# Reading a nanobody interface on Streptomyces superoxide dismutase

The target is a Streptomyces superoxide dismutase, or possibly one domain of it.

Target sequence: MYVVNLHPDPAHGRWAGDVGAALWGAVRSRHGVEHIYAQPAPSGAAVLFLCQPTLADAERAADDVLARCPARFTRGSVVPLTMLVELLAYESNPW

The binder is a 120-residue nanobody that starts as: EVQLLESGGGEVQPGGSLRLSCAASGFTISDSFMSWYRQAPGKQREWVSVIISPSITRYAESVKGRFTISRDNAKNTLYLQMSSLRAEDTAVYYCAKISFDGDGITPSYWGQGTLVTVKP

This is the structural model for those sequences.
């Protein structure tokens, strides 16, 4: 399982519709998208959860979704979900 | 205003079971990553479990196979079903609303906690 953060592309106008719906419309079964977390306006950011066997496969799937999506995004690094789980652990001080 | 209220803690014998609840208000629980943490006396707070969707859950190795995270979107409530409890599970349990920013995952809001005591 891999995770990627999506940010609206500042070079393009804001997508007028629902960002989550636009992303789901771009998804195909080959992408292995298990979940999409989409933030409402004004953020318009999103997170894709990708069930892919390798990092390279997850990166290709993410890039294909973005290319198919009418809403324009830039993406961050694709990371394993296990890495995010490790980051959930905090030091002794409260959050 | 975001609020999280845990309940269901108490005393239990080793091998026993408890179900913890976390009533959420001020946001829709299905739009967030939700997590359980715990803190034993004199120890650092540790992550227990996260739910991202009904099909995407993860557990700390120490609780895997014994604890189950779930949520009821109609009641806006997060659950932790604990079974096969051990003395080392004694802690204050907190639910948390999680933010993700692409480079990390950070608890944004916390409940007050509910105490679970597993008698020796």
């Amino acid at each position: 399982m891999y995770v990627v953060n999506l940010h609206p592309d500042p070079a393009h106008g804001r997508w007028a519709g629902d960002v989550g719906a636009a992303l789901w419309g771009a998804v195909r079964s080959r992408h292995g998208v298990e979940h999409i977390y989409a933030q409402p306006a004004p953020s318009g950011a999103a997170v894709l959860f990708l069930c892919q066997p390798t990092l390279a496969d997850a990166e290709r799937a993410a890039d294909d979704v973005l290319a198919r999506c009418p809403a324009r995004f830039t993406r961050g690094s694709v990371v394993p979900l296990t890495m995010l789980v490790e980051l959930l652990a905090y030091e002794s001080n409260p959050w | 205003e975001v609020q999280l209220l845990e309940s269901g803690g108490g005393e239990v014998q080793p091998g026993g079971s408890l179900r913890l609840s976390c009533a959420a208000s001020g946001f829709t629980i299905s739009d967030s990553f939700m997590s359980w943490y715990r803190q034993a006396p004199g120890k650092q707070r540790e992550w227990v479990s996260v739910i991202i969707s009904p099909s995407i859950t993860r557990y700390a190795e120490s609780v895997k196979g014994r604890f189950t995270i779930s949520r009821d979107n109609a009641k806006n409530t997060l659950y932790l079903q604990m079974s096969s409890l051990r003395a080392e599970d004694t802690a204050v349990y907190y639910c948390a609303k999680i933010s993700f920013d692409g480079d990390g995952i950070t608890p944004s809001y916390w409940g007050q906690g509910t105490l679970v005591t597993v008698k020796p």

The target's site combines a hydrophobic helical face (L81, L84, V85, L87, L88) with strands bearing polar and nonpolar side chains (N5, H7, H35, Y37, V47, F49, S77). Both chains are numbered sequentially, without an antibody scheme.

All structures here are model-generated, and all binding effects are predicted from them rather than measured. Each mutant is made from the reference, the best design so far, and compared with it. Substitutions are always in the binder.

## 1. I52→Y

I52 in CDR2 rests against target F49. What does tyrosine do here?

Result: By the model, binding is less likely. No reliable pose emerges, perhaps because the ring is too bulky.

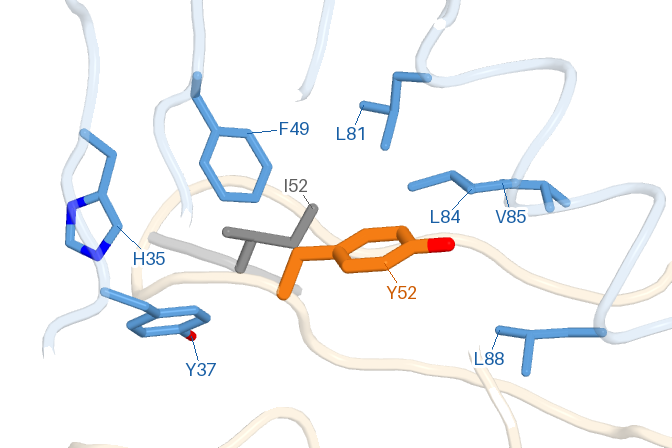
I52→Y near target H35, Y37 and F49, with the old side chain gray, the new one orange and target residues blue. These views use one predicted model apiece and draw its polar contacts as dashes; only those that persist from model to model count as bonds in the text.

## 2. R58→W

R58 in CDR2 lies against target L81 and V85. How does tryptophan compare?

Result: The model rates this mutant less likely to bind and cannot place it with confidence. A broad, rigid ring may fit poorly against the helix.

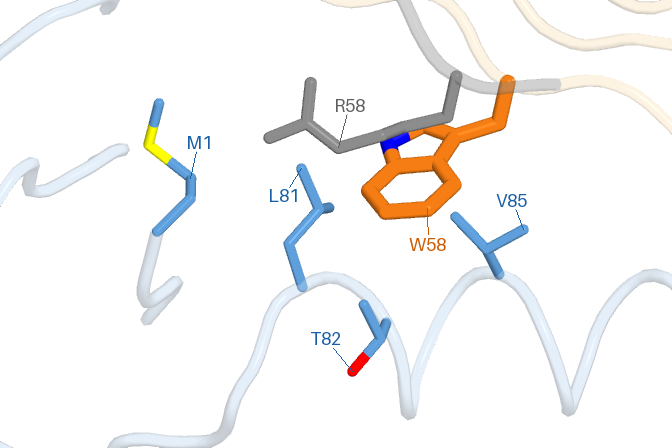
R58→W beside target L81 and V85.

## 3. I105→P and P107→A

In CDR3, I105 meets target L84, L87 and L88, and P107 meets target W95. What follows from proline at 105 and alanine at 107?

Result: Predicted binding hardly changes. P105 keeps all three leucines, while A107 has no lasting contact, suggesting that its contact with W95 is dispensable.

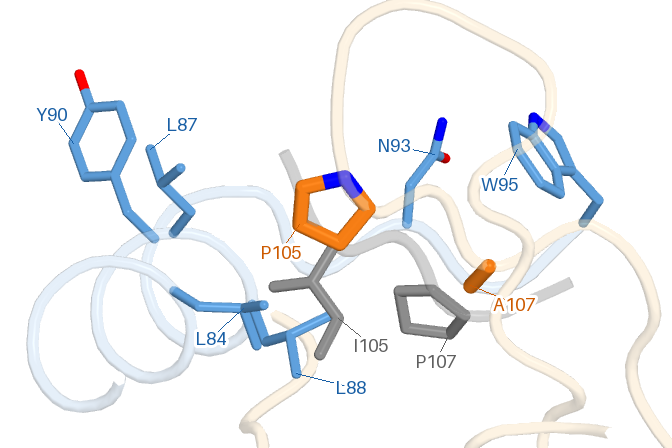
I105→P and P107→A with target L84, L87, L88 and W95.

## 4. D103→I and I105→D

D103 in CDR3 has no stable partner, while I105 covers target L84, L87 and L88. What if they exchange side chains?

Result: The mutant is far less likely to bind, by the model, and has no dependable pose. Burying a charge among leucines is a plausible cost, though losing D103 may also matter.

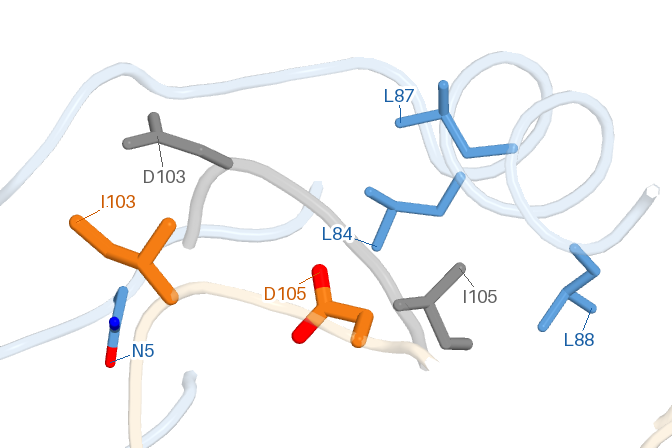
D103→I and I105→D, laid onto the reference pose, with target N5, L84, L87 and L88.

## 5. T106→R

T106 in CDR3 makes no consistent target contact. What does a long, charged arginine change?

Result: The model finds binding about as likely. The pose shifts: R106 reaches target S92 and framework R45 forms a salt bridge with target E91, while binder F100 leaves target V3. New contacts need not bring a net gain.

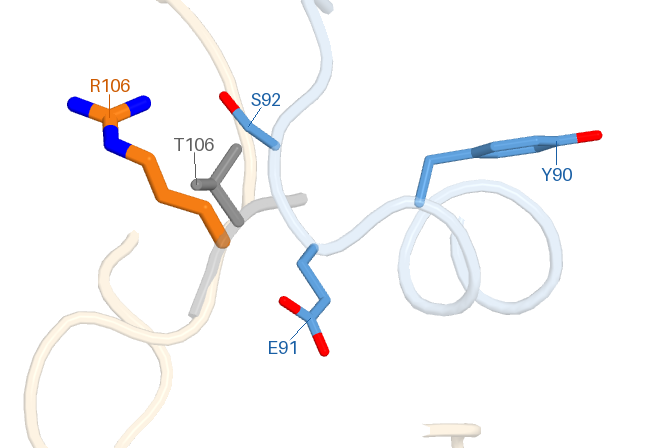
T106→R near target Y90, E91 and S92.

## 6. S99→D and I105→P

S99 in CDR3 lacks a regular partner, and I105 sits on target L84, L87 and L88. How do aspartate and proline fare together?

Result: Binding becomes more likely in the model, and this mutant is the new reference. D99 grazes target Y37, P105 retains the leucines, and binder F100 trades target V3 for Y37. Proline may stiffen the loop, but neither substitution can be credited alone.

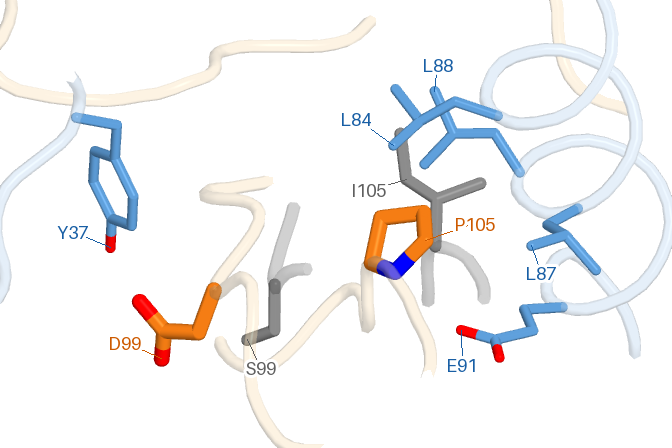
S99→D and I105→P with target Y37, L84, L87 and L88.

## 7. G104→N and P105→A

G104 in CDR3 brushes target L87, and P105 spans target L84, L87 and L88. What happens with asparagine and alanine?

Result: The predicted chance of binding holds steady. N104 finds no stable partner and A105 keeps only L88. A new hydrogen bond from the backbone of binder D31 to target Y37 may compensate.

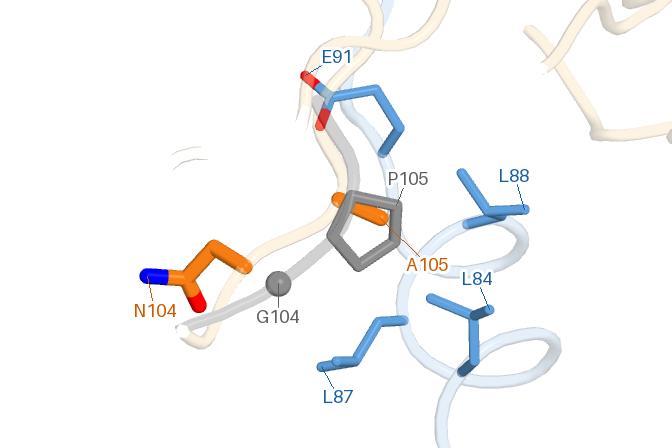
G104→N and P105→A with target L84, L87 and L88.

## 8. R58→F

R58 contacts target L81 and V85. How does phenylalanine suit these hydrophobic partners?

Result: This mutant is modelled as less likely to bind. F58 keeps both, but binder I52 loses target H35 and binder I56 loses target F49, so the ring may unsettle CDR2.

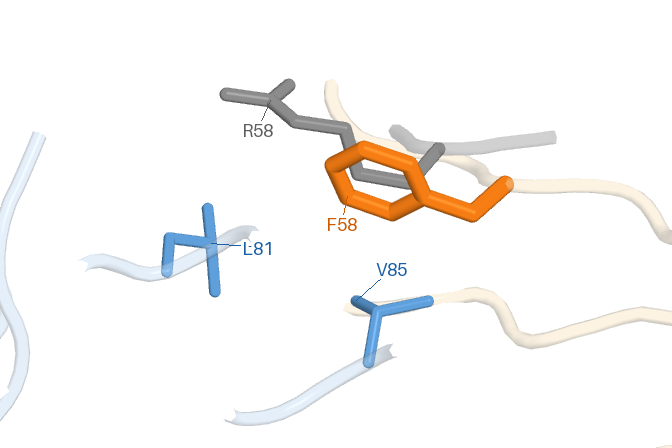
R58→F beside target L81 and V85.

## 9. D99→W

D99 only skims target Y37. What does a much larger tryptophan do?

Result: The model sees little difference. W99 leans on target Q39, and the backbone of binder D101 hydrogen-bonds to target N5. Position 99 apparently does not require an acid.

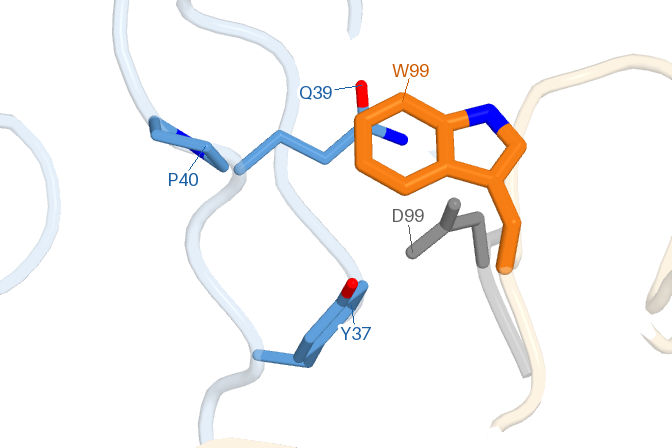
D99→W near target Y37, Q39 and P40.

## 10. S53→G

S53 in CDR2 sits against target H35. Does removing its side chain matter?

Result: Binding is about equally likely, by the model. G53 hardly reaches H35 and binder I52 loses it, but binder P54 takes up the contact, which may balance the loss.

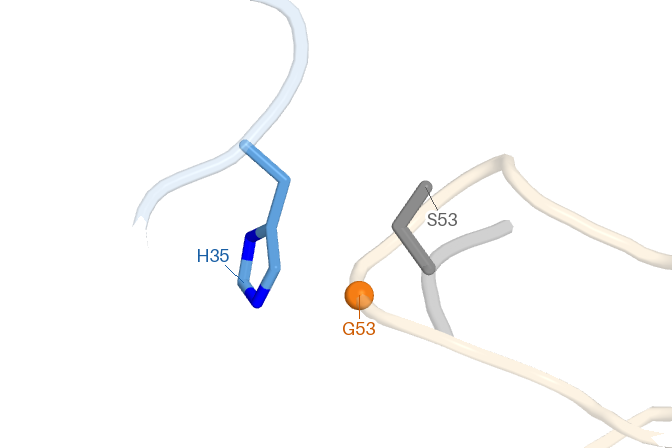
S53→G beside target H35.

## 11. G104→L

G104 makes only glancing contact with target L87. What is the effect of leucine?

Result: The model finds this mutant far more likely to bind, and it becomes the reference. L104 nestles against L87, probably covering hydrophobic surface that glycine leaves open. Binder F33 also gains target L84 and binder D103 gains target N5, although a backbone hydrogen bond from binder F100 to target Q39 is lost.

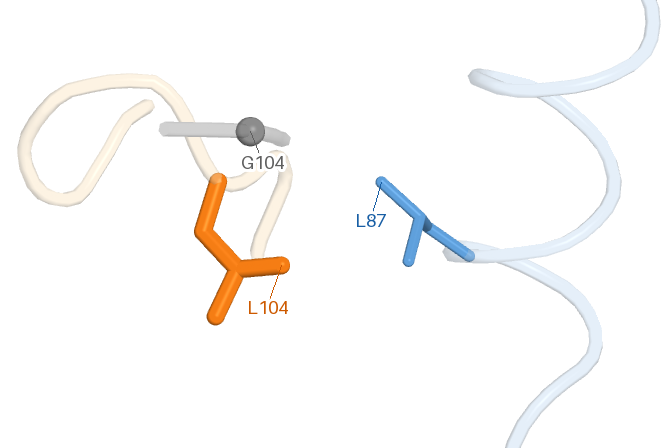
G104→L beside target L87.

## 12. R58→K

R58 still lies along target L81 and V85. How does lysine, with the same charge, perform?

Result: Binding is predicted to be far less likely. K58 touches the same pair, and binder F33 loses target L84. These contacts do not explain so large a drop.

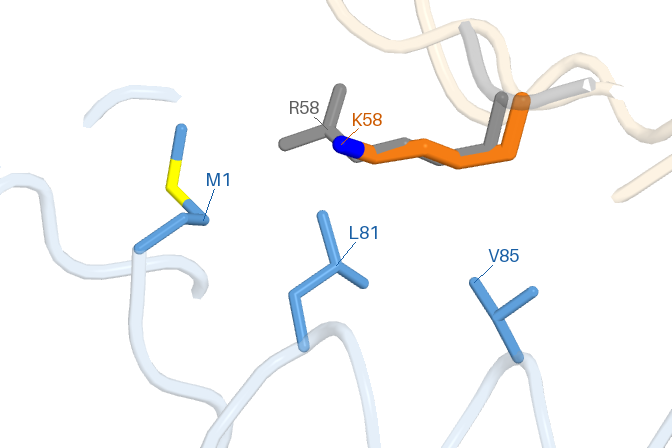
R58→K with target M1, L81 and V85.

## 13. D31→S and F33→R

In CDR1, D31 grazes target Y37, and F33 presses on target Y37, F49 and L84. What do serine and arginine bring?

Result: By the model, the pair makes binding far less likely, with no trustworthy pose. Arginine's charge probably suits this hydrophobic patch poorly, though its effect is not isolated.

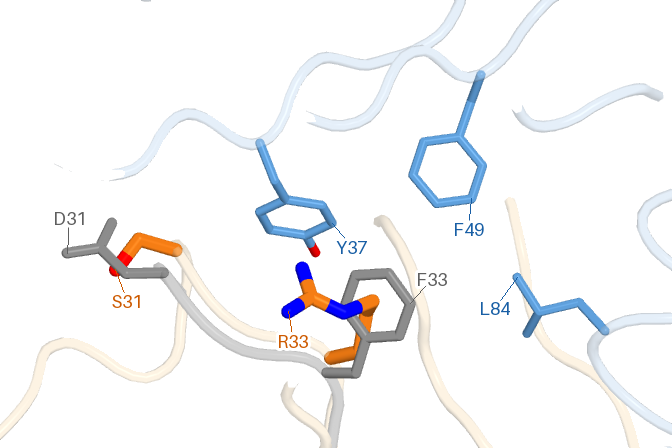
D31→S and F33→R with target Y37, F49 and L84.

## 14. R58→Q

R58 carries a positive charge beside target L81 and V85. What if neutral glutamine replaces it?

Result: The modelled likelihood of binding stays level. Q58 keeps both contacts, suggesting that the charge is unnecessary.

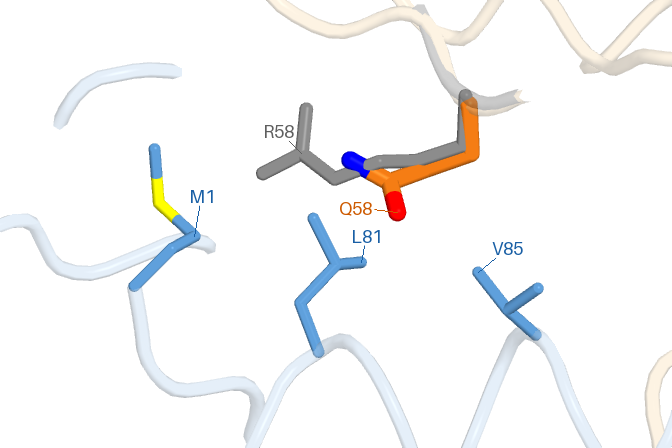
R58→Q with target M1, L81 and V85.

## 15. D103→N

D103 now touches target N5 and hydrogen-bonds to target H7. How does its neutral counterpart, asparagine, compare?

Result: The mutant is far less likely to bind, according to the model. N103 loses the H7 bond and scarcely reaches N5, so this polar patch seems to need the carboxylate.

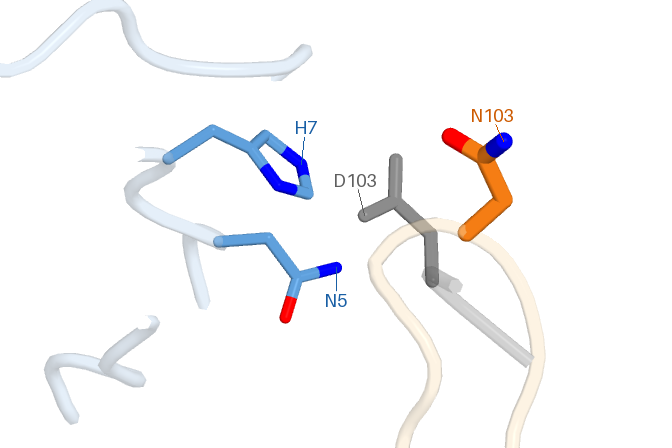
D103→N near target N5 and H7.

## 16. F33→L

F33 contacts target Y37, F49 and L84. What happens with the smaller leucine?

Result: The model rates binding more likely, making this the reference. L33 keeps Y37 and F49. Hydrogen bonds appear from binder D99 to target Y37, and from the backbones of binder I52 and F100 to target H35 and Q39, while CDR2 lets go of target E34. A smaller hydrophobic residue may let the loops settle better.

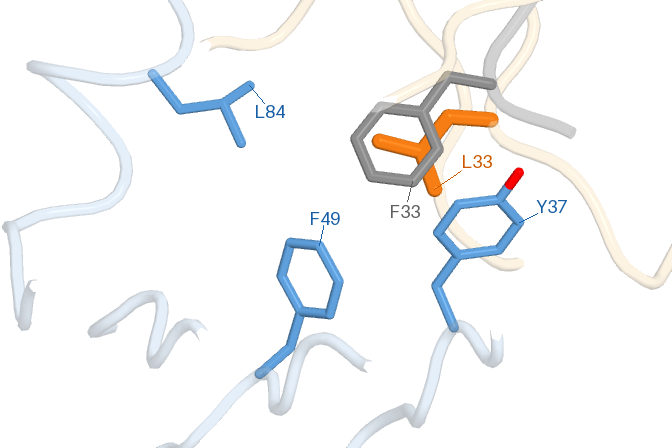
F33→L with target Y37, F49 and L84.

## 17. F100→Y and P105→Y

In CDR3, F100 meets target Y37, V47, L84 and Q39, and P105 covers target L84, L87 and L88. How do two tyrosines fare?

Result: Binding becomes far less likely in the model. Both hydrogen-bond to target N5, but Y100 gives up Y37, L84 and Q39, and Y105 gives up L87 and L88. Binder D103 also loses target N5 and H7. The new bonds apparently cannot repay these losses.

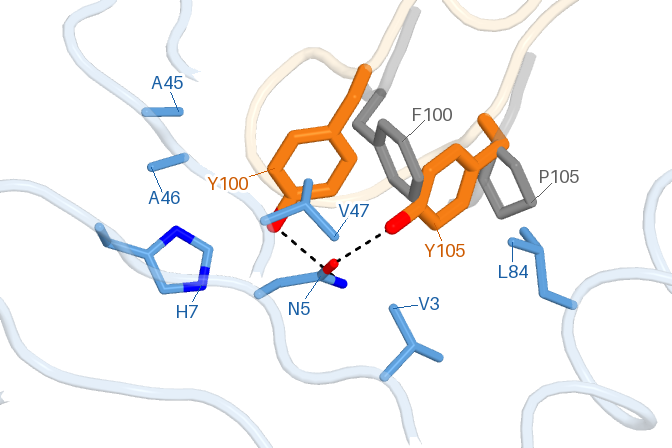
F100→Y and P105→Y with target N5, H7, V47 and L84.

## 18. D103→R

D103 rests on target N5 and hydrogen-bonds to target H7 and S77. What does reversing its charge do?

Result: The model judges this mutant far less likely to bind. R103 merely brushes N5, and the hydrogen bonds vanish. As with asparagine, the likely cause is loss of a compact, charged hydrogen-bond acceptor.

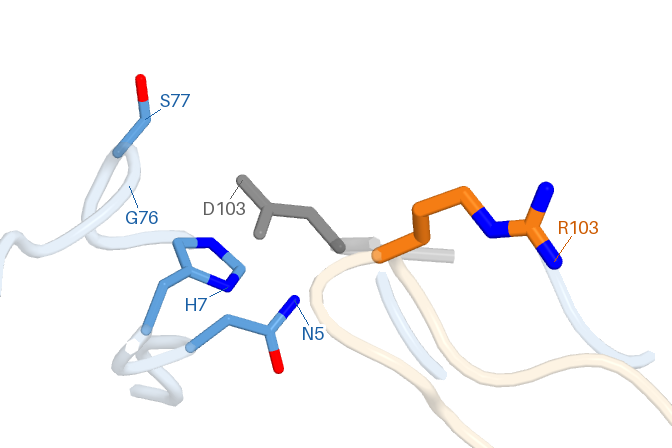
D103→R near target N5, H7 and S77.

## 19. R58→E

R58 remains against target L81 and V85. What does charge reversal do here?

Result: Predicted binding is essentially unchanged. E58 holds both contacts, so packing by the side chain's carbons seems to count for more than charge.

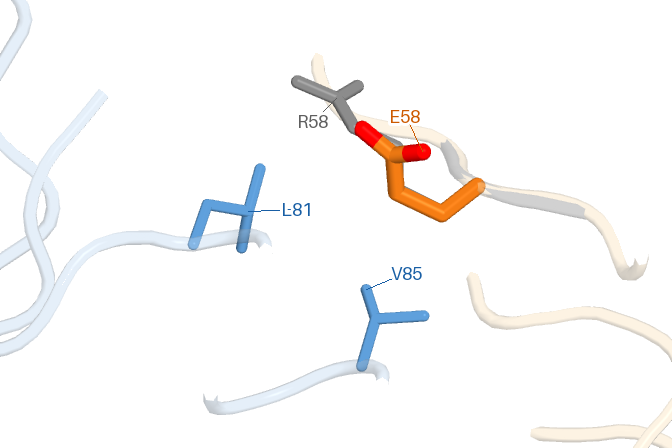
R58→E beside target L81 and V85.

## What this target wants from a binder

The best design is mutant 16, which carries F33→L, S99→D, G104→L and I105→P. By the model, it is far more likely to bind than the start, and its interface is confidently predicted.

Final sequence: EVQLLESGGGEVQPGGSLRLSCAASGFTISDSLMSWYRQAPGKQREWVSVIISPSITRYAESVKGRFTISRDNAKNTLYLQMSSLRAEDTAVYYCAKIDFDGDLPTPSYWGQGTLVTVKP

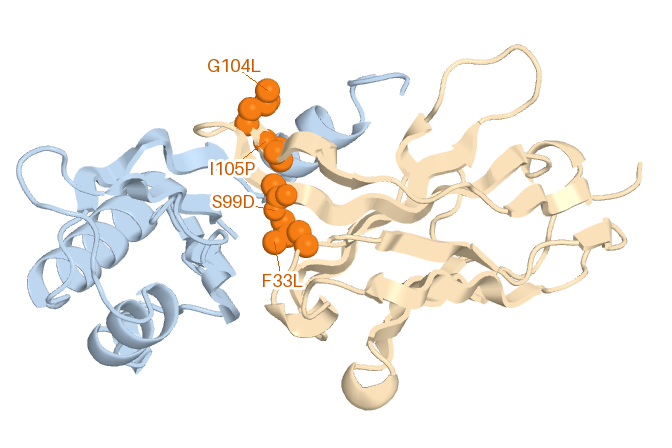
The final complex, with the target pale blue, the binder pale orange and side chains that differ from the start as orange spheres.

The predictions favor hydrophobic cover for the target's helix: leucine at binder position 104 against L87, and a compact nonpolar residue at 105. Binder W47, V50 and I98 also gather around target L88, whose backbone hydrogen-bonds to binder Y37, though these positions are untested.

On the strands, they favor leucine over phenylalanine at binder position 33, against target Y37 and F49, with binder F100 packing nearby. They strongly favor aspartate at 103, facing target N5, H7 and S77. At binder position 58, arginine, glutamine and glutamate serve about equally, and positions 53, 99, 106 and 107 appear tolerant.

The predictions argue against tyrosine at 52, aromatic rings or lysine at 58, and asparagine or arginine at 103. On the less certain evidence of paired substitutions, they also disfavor charges at 33 or 105, and tyrosines at 100 and 105 together.